User: The target is UDP-4-amino-4,6-dideoxy-N-acetyl-beta-L-altrosamine N-acetyltransferase from Eubacterium.

Target sequence: MENKIIKIRNIGLEDTDYIVKWRNNPRVFHNFIFDQKLTKEMHLNWMNSKVKSGGVEQFIVLESERPIGSFYFRDIDKKNKSAEYGIFIGEDSAIGKGYGNYIAKKALEYAFDVLDLETVNLRVFEDNKIAIKSYENAGFVKTDYAEEVIKSGEKRTVIFMKMEKRKYEQN

Starting nanobody, numbered sequentially along the chain: QVQLQESGGGLVEAGGSLRLSCLGSGLRFSFLDMGWFRQAPGKEREFVASILVGANITNYADSVKGRFTISRDNAKNTVYLQMSSLKPEDTAVYYCAGERIVLYDVWGQGTQVTVSS

This is the structural model for those sequences.
């Protein structure tokens, strides 16, 4: 919609500087499980391999035509009809506006209605209560699985959440 | 498929109020971004208001800010446009539309709003 405040489009190579900026924003980096600063080369390799092959589908989120963040499905498994969802809101001015919940709902629509998945999974640090609440509001449910990882020298717990097509179809 | 039907249009005096309703039927109405658009005779269709799924994020055309309020009730599969302080230039056919990711997929048939001076 031309005047809709939030828009979503497929990622392109022209978005590389935004992705690198956002992933290296301390707020985003702190909550991202991958424990390395992102370089342009790393992102371009991701685009040229995972995104190009269809193993990843990634999108740019815009607020009033300004790129503010990204979400993606990785490890897309067409045989088992599953993928892992990830999201980051890279612009600090865009946090606290409910965008995480909105994006998760649109992502689920794409996953179940376009990718024809049966299950969407995600991983999130247990201490990221804001993100967890946003995922729960979108219909994700915590699983019994948890892992401990070292993030920036600290031990932190990663929990797994999932959303199933059957629950999505209940309205 | 989602189908949309507008209602609540009619004739109203300048300064008056109307509430438009957009009833949705079909699959996953609660996952659609919803919007109101209008088209006056001889003019192009223009955006009026939108309400996004999940967080009830709203946006308004400048010409209606402060006078119109969009809201939704997912339990009733309905989106509303509360119009107040109506002006003759608000006279138009009002359409509701629902959007999946990327593009709007579905439009209603429209409801006429006429504001007399």
């Amino acid at each position: 919609m031309e005047n809709k405040i939030i828009k979503i489009r497929n990622i392109g190579l022209e978005d590389t500087d935004y992705i690198v900026k956002w992933r290296n924003n301390p707020r985003v980096f702190h909550n991202f499980i991958f424990d390395q600063k992102l370089t342009k080369e790393m992102h371009l390799n991701w685009m040229n391999s995972k995104v190009k092959s269809g193993g990843v589908e990634q999108f740019i989120v815009l607020e009033s035509e300004r790129p503010i963040g990204s979400f993606y499905f990785r490890d897309i498994d067409k045989k088992n009809k599953s993928a892992e969802y990830g999201i980051f809101i890279g612009e600090d001015s865009a946090i606290g506006k409910g965008y995480g919940n909105y994006i998760a709902k649109k992502a689920l629509e794409y996953a179940f209605d376009v990718l024809d998945l049966e299950t969407v999974n995600l991983r999130v640090f247990e201490d990221n209560k804001i993100a967890i609440k946003s995922y729960e509001n979108a219909g994700f449910v915590k699983t019994d699985y948890a892992e401990e990882v070292i993030k920036s020298g600290e031990k932190r717990t990663v929990i797994f959440m999932k959303m199933e097509k059957r629950k999505y179809e209940q309205n | 498929q989602v189908q949309l039907q507008e209602s609540g249009g009619g004739l109203v005096e300048a300064g008056g109020s109307l509430r438009l309703s957009c009833l949705g039927s079909g699959l996953r109405f609660s996952f659609l971004d919803m919007g109101w658009f209008r088209q006056a005779p001889g003019k192009e269709r223009e955006f009026v208001a939108s309400i996004l799924v999940g967080a009830n994020i709203t946006n308004y055309a400048d010409s209606v800010k402060g006078r119109f309020t969009i809201s939704r009730d997912n339990a009733k599969n309905t989106v509303y446009l509360q119009m107040s302080s109506l002006k003759p230039e608000d006279t138009a056919v009002y359409y509701c539309a629902g959007e999946r990711i990327v593009l709007y997929d579905v439009w209603g048939q429209g409801t006429q709003v006429t504001v007399s001076s």

Advisor: Every structure and binding effect described here is computed rather than measured.

User: The first step changes the binder's aspartate 33 to glutamine in CDR1 and isoleucine 57 to tyrosine in CDR2. What happens?

Advisor: Predicted affinity decreases sharply, so the starting design remains the reference. Asp33 forms salt bridges with the target's Lys4 and Lys106 and a hydrogen bond to its Tyr102, while Ile57 rests against target Tyr99. The variant has no reliable pose. Neutral glutamine cannot replace those salt bridges, a plausible cause, though the bulkier tyrosine may also contribute.

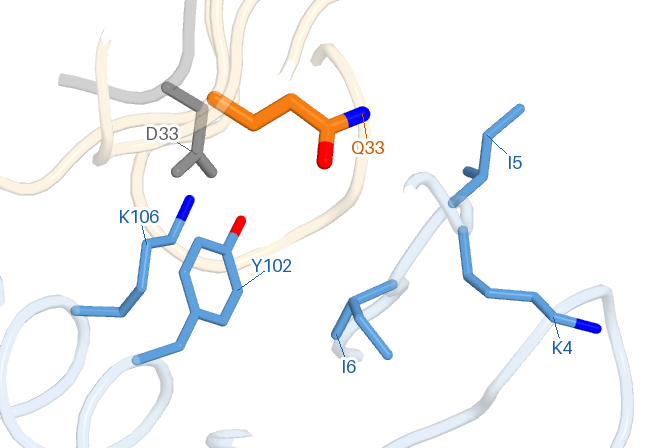
Aspartate 33 to glutamine near target Lys4, Tyr102 and Lys106, with the old side chain gray, the new one orange and target residues blue. Here and below, any dashes link polar atoms that lie close in one sampled model; the text counts only contacts that most of the models share.

User: What about isoleucine 101 to valine with tyrosine 104 to arginine, both in CDR3?

Advisor: Predicted binding is improved, and this becomes the reference. Ile101 lies against the target's Ile8, Lys106 and Tyr110. The smaller valine touches Glu109 and Tyr110 and keeps the backbone hydrogen bond to Glu109. Position 104 makes no lasting contact either way.

Nearby, binder Val102 now meets target Asp113 and binder Asp105 engages Met1, although Phe31 and Val53 leave the target's Lys105. The loop may seat better, but neither change can be credited alone.

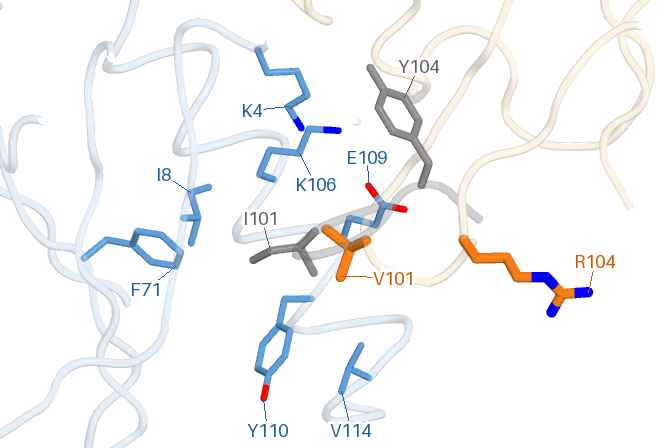
Isoleucine 101 to valine and tyrosine 104 to arginine, shown with target Ile8, Lys106, Glu109 and Tyr110.

User: And serine 30 to aspartate in CDR1, with alanine 55 to glycine in CDR2?

Advisor: The pair comes out far behind in the prediction. Ser30 has no consistent target contact, and Ala55 sits against target Gly98. No convincing complex emerges for the variant. Glycine removes a methyl group and could loosen CDR2, but the contacts do not reveal which change matters.

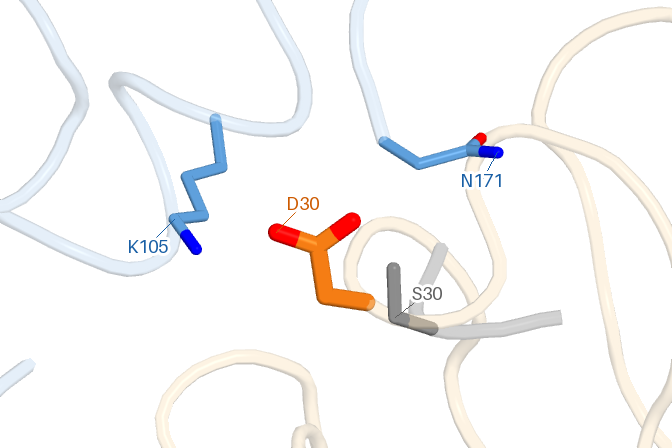
Serine 30 to aspartate, with target Lys105 and Asn171.

User: How does glutamate 99 to aspartate, in CDR3, compare?

Advisor: It is superior by the score and is carried forward. Both acids touch the target's Met1, hydrogen-bond to its backbone and form a salt bridge with Lys4. Elsewhere, binder Val53 regains target Lys105. The shorter side chain may hold the same charge with less flexibility, though the similar contacts leave the reason uncertain.

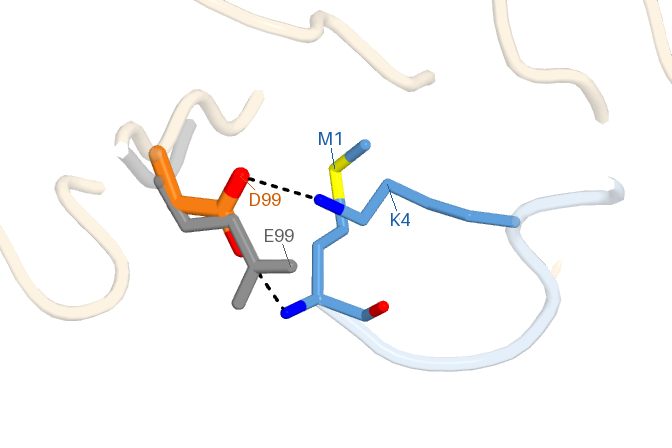
Glutamate 99 to aspartate beside target Met1 and Lys4.

User: Next are serine 50 to lysine and asparagine 59 to glutamate, in CDR2.

Advisor: These are predicted to be severely damaging. Ser50 only grazes the target's Met1 and Asn3, and Asn59 hydrogen-bonds to the Asn3 backbone. The variant's placement is uncertain. Lysine may crowd the target's N-terminus and put positive charge near Lys4, while glutamate lacks asparagine's ability to donate a side-chain hydrogen bond.

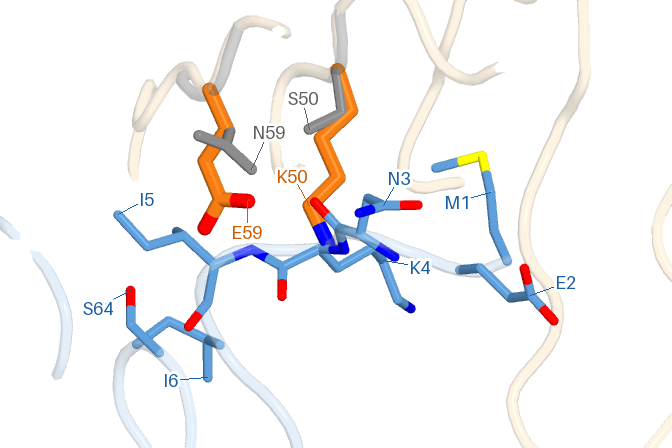
Serine 50 to lysine and asparagine 59 to glutamate, laid onto the reference pose beside target Met1, Asn3 and Lys4.

User: What if arginine 28 goes to glycine in CDR1, and asparagine 59 to glycine in CDR2?

Advisor: Predicted binding is greatly reduced. Arg28 forms a salt bridge with the target's Asp113 and both leans on and hydrogen-bonds to Tyr168. Gly28 keeps none of this. Gly59 gives up the bond to Asn3 and merely brushes Ile5.

Binder Arg100 picks up target Tyr168 and Val102 reaches target Val114, but Val101 loses its packing on Tyr110 and binder Asp105 its packing on Met1. The new contacts apparently cannot make up for the losses.

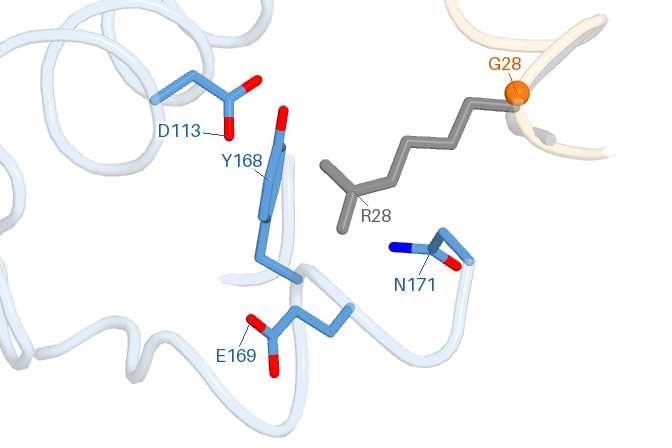
Arginine 28 to glycine, with target Asp113, Tyr168 and Glu169.

User: How about methionine 34 to leucine in CDR1, with glycine 54 to glutamate in CDR2?

Advisor: Predicted affinity increases, making this the new reference. Gly54 scarcely reaches the target's Asn101 and Lys105, whereas Glu54 lies along Asn101 and Tyr102 of that helix and forms a salt bridge with Lys105. Position 34 only skims Met1, before and after.

Binder Val53 also gains target Lys106, Asn56 bonds to the Lys97 backbone and Ile57 meets Ile5, while Ala55 leaves Gly98. An acid facing a lysine is the likelier explanation, although the changes are not tested separately.

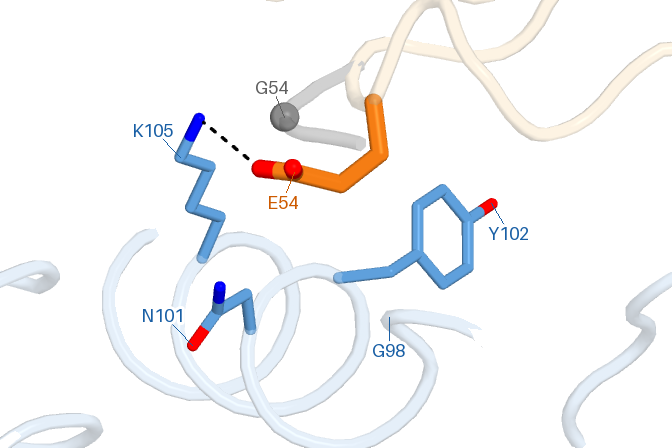
Glycine 54 to glutamate, with target Asn101, Tyr102 and Lys105.

User: What follows from glycine 35 to aspartate in CDR1 and serine 50 to threonine in CDR2?

Advisor: Together they are far inferior by the score, and the reference stays. Gly35 is in marginal contact with the target's Met1, as is Ser50 with Met1, Asn3 and Lys4. The variant finds no dependable pose. Both replacements add bulk, so these small residues may be leaving necessary room for the target's N-terminus.

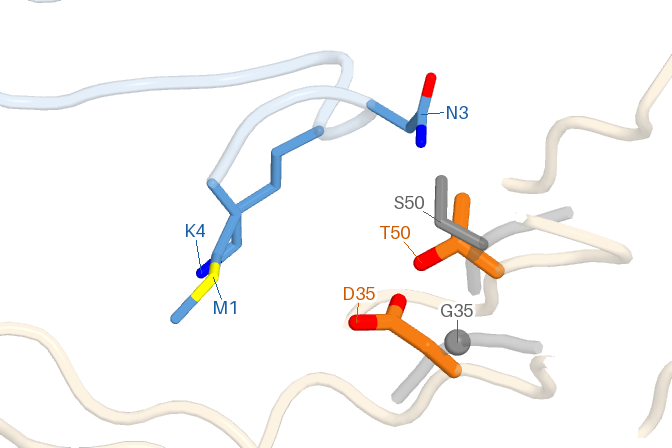
Glycine 35 to aspartate and serine 50 to threonine, near target Met1, Asn3 and Lys4.

User: And aspartate 33 to tyrosine, in CDR1, on its own?

Advisor: Predicted affinity drops steeply. Asp33 pairs with the target's Lys4 and Lys106 and hydrogen-bonds to Tyr102, and with tyrosine there is no trustworthy pose. This time the effect belongs to position 33 alone. Tyrosine, like the earlier glutamine, is larger and uncharged, which suggests that this spot between lysines needs a compact acid.

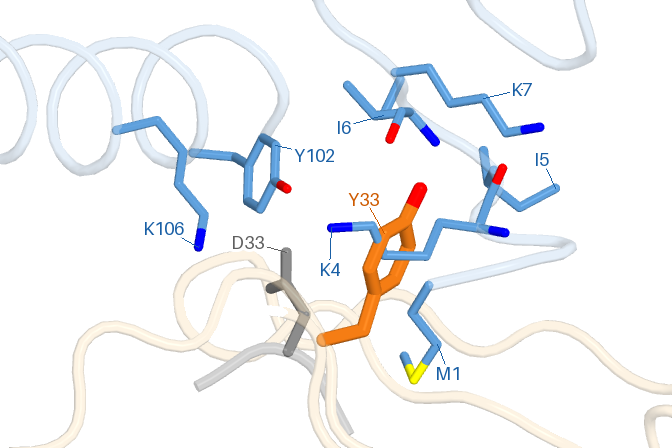
Aspartate 33 to tyrosine, laid onto the reference pose among target Lys4, Tyr102 and Lys106.

User: What does aspartate 99 to glutamine do in CDR3?

Advisor: It falls well behind the reference in the prediction. Gln99 keeps the hydrogen bond to the target's Met1 backbone and touches Lys4, but the salt bridge is gone. Binder Asp33 and Leu52 also stop packing against Lys4, and contacts shift elsewhere, including a new backbone bond from Arg28 to target Asn171. Glutamine is about the size of the original glutamate, so the missing charge is the probable cause.

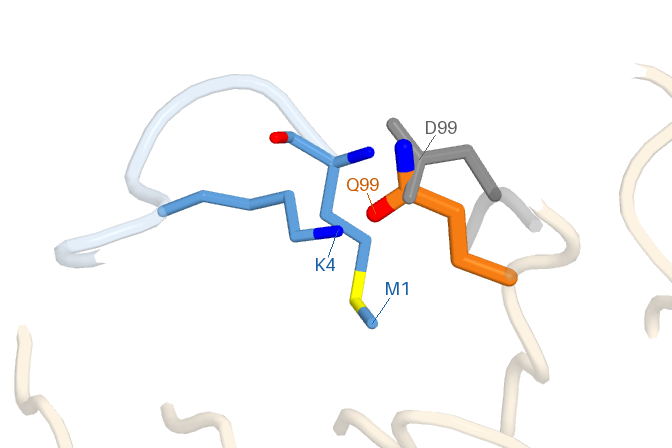
Aspartate 99 to glutamine, with target Met1 and Lys4.

User: And aspartate 99 to isoleucine?

Advisor: That is predicted to be highly damaging too. Isoleucine's hydrocarbon side chain can supply neither the salt bridge to target Lys4 nor the hydrogen bond to Met1, and no clear binding pose results. Across the residues tried here, negative charge appears to matter most, with the shorter acid preferred.

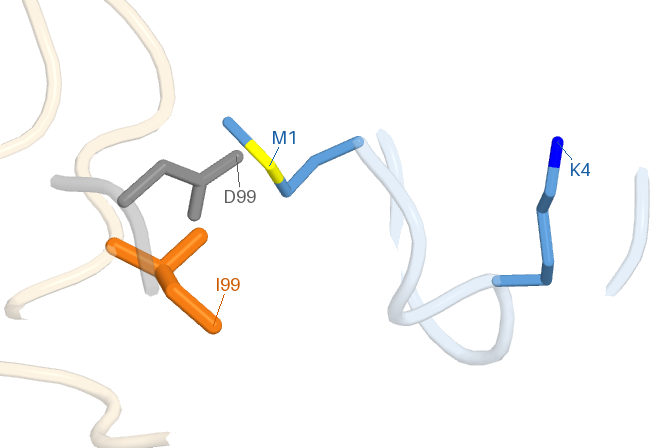
Aspartate 99 to isoleucine, with target Met1 and Lys4.

User: What about leucine 34 to valine in CDR1 and valine 102 to asparagine in CDR3?

Advisor: Predicted binding is markedly reduced. Position 34 still just grazes target Met1. Binder Asn102 trades valine's contact with Asp113 for packing on Tyr110 and a hydrogen bond to Asn10.

Despite some added packing on target lysines, binder Phe31 loses Glu109, Val53 loses Lys106 and Asn56 loses its bond to Lys97. The new polar contact may draw the binder out of position, or Val34 may support the loops differently.

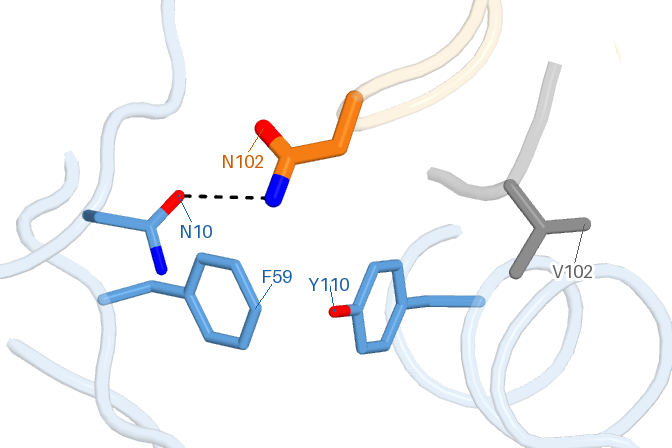
Valine 102 to asparagine near target Asn10 and Tyr110, with the old binder laid onto the new pose.

User: How do arginine 28 to alanine in CDR1 and glycine 98 to phenylalanine in CDR3 fare?

Advisor: By the score they are much inferior, and the complex cannot be placed with confidence. Alanine is too short to reproduce Arg28's packing and hydrogen bond with target Tyr168. Binder Gly98 lies just within reach of Met1, where a phenyl ring may not fit. Either change could be responsible.

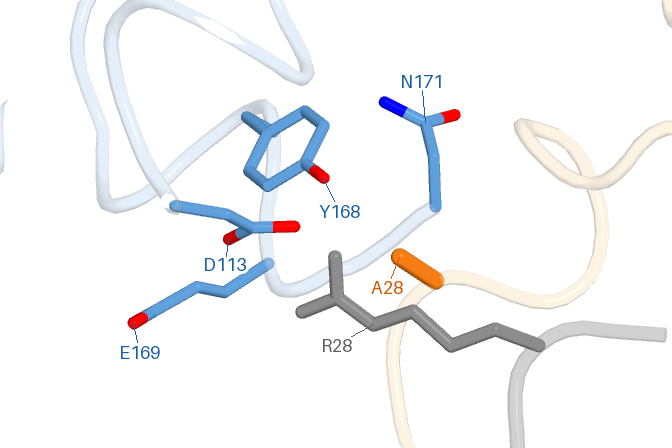
Arginine 28 to alanine, with target Asp113, Tyr168 and Asn171.

User: Suppose serine 50 becomes arginine in CDR2 and valine 101 becomes leucine in CDR3.

Advisor: Predicted affinity decreases greatly. Ser50 sits lightly against the target's first few residues, and Val101 nestles among Lys106, Glu109 and Tyr110. The variant yields no credible pose. Arginine could bring crowding and repulsion near target Lys4, and leucine's different branching may suit the helix less well. Every replacement of Ser50 so far is larger and comes with another change, so its role remains an inference.

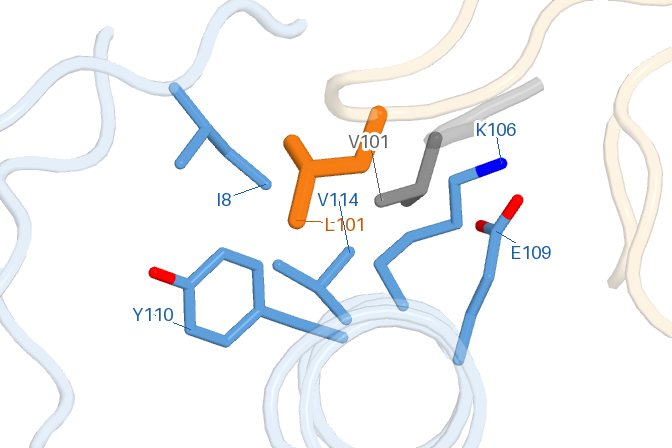
Valine 101 to leucine, with target Lys106, Glu109 and Tyr110.

User: And arginine 100 to tyrosine with aspartate 105 to methionine, both in CDR3?

Advisor: This variant trails far behind in the prediction. Arg100 forms salt bridges with the target's Glu109 and Asp113, whereas tyrosine hardly reaches Glu109. Binder Met105 still touches target Met1 but lacks aspartate's hydrogen bond to its backbone. Binder Phe37, Val53 and Asn56 also lose Glu2, Lys106 and Lys97, respectively. Removing charged partners from both the acidic helix patch and the N-terminus probably explains the decline.

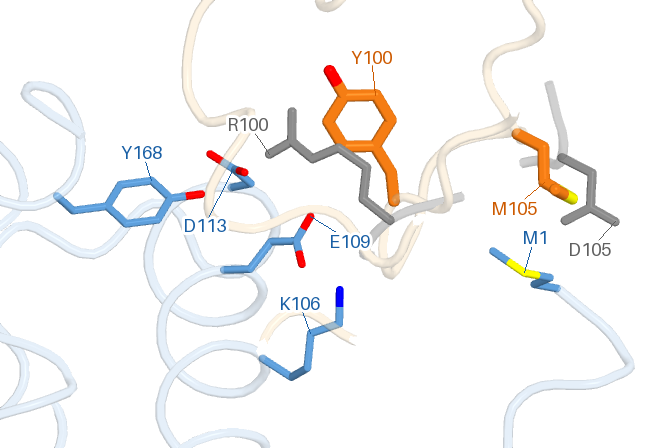
Arginine 100 to tyrosine and aspartate 105 to methionine, with target Met1, Glu109 and Asp113.

User: Which design is best overall?

Advisor: The reference from the seventh step comes out far ahead of the start in the prediction, with a confidently modelled interface. It carries methionine 34 to leucine, glycine 54 to glutamate, glutamate 99 to aspartate, isoleucine 101 to valine and tyrosine 104 to arginine.

Its sequence is: QVQLQESGGGLVEAGGSLRLSCLGSGLRFSFLDLGWFRQAPGKEREFVASILVEANITNYADSVKGRFTISRDNAKNTVYLQMSSLKPEDTAVYYCAGDRVVLRDVWGQGTQVTVSS

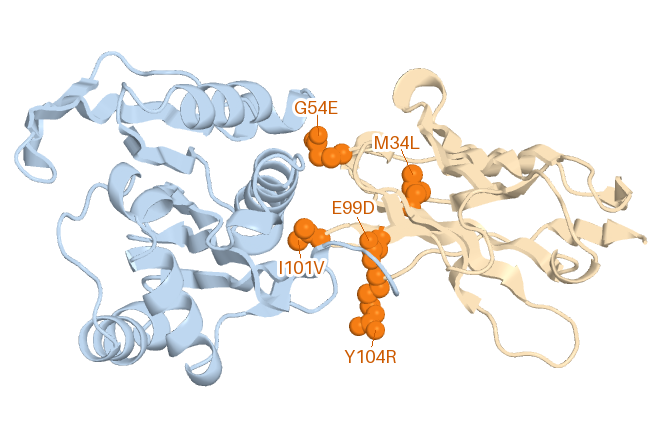
The whole final complex, with the target pale blue, the binder pale orange and side chains that differ from the start as orange spheres.

User: What does this target want from a binder?

Advisor: The predictions favor matching the charges along its N-terminus and the helix that includes Tyr102 and Asp113. The clearest evidence, from single changes, supports short acids at binder positions 33 and 99, facing target Lys4 and, for Asp33, Lys106. Paired changes suggest keeping Glu54 opposite target Lys105, Arg100 against Glu109 and Asp113, and Arg28 on Tyr168. Binder Asn59 and Asp105 add hydrogen bonds to the N-terminal backbone.

Around these, the modelled interface uses nonpolar side chains: binder Leu52, Val53 and Ile57 against target Tyr102, Val101 and Val102 along the helix, Phe31 by Tyr168, and framework Phe37 and Phe47 on the N-terminus.

The predictions argue against neutralizing the acids at 33 and 99. More tentatively, they disfavor trimming Arg28, replacing Arg100, or enlarging the binder's Gly35, Ser50 and Gly98, where the target's N-terminus seems to need room.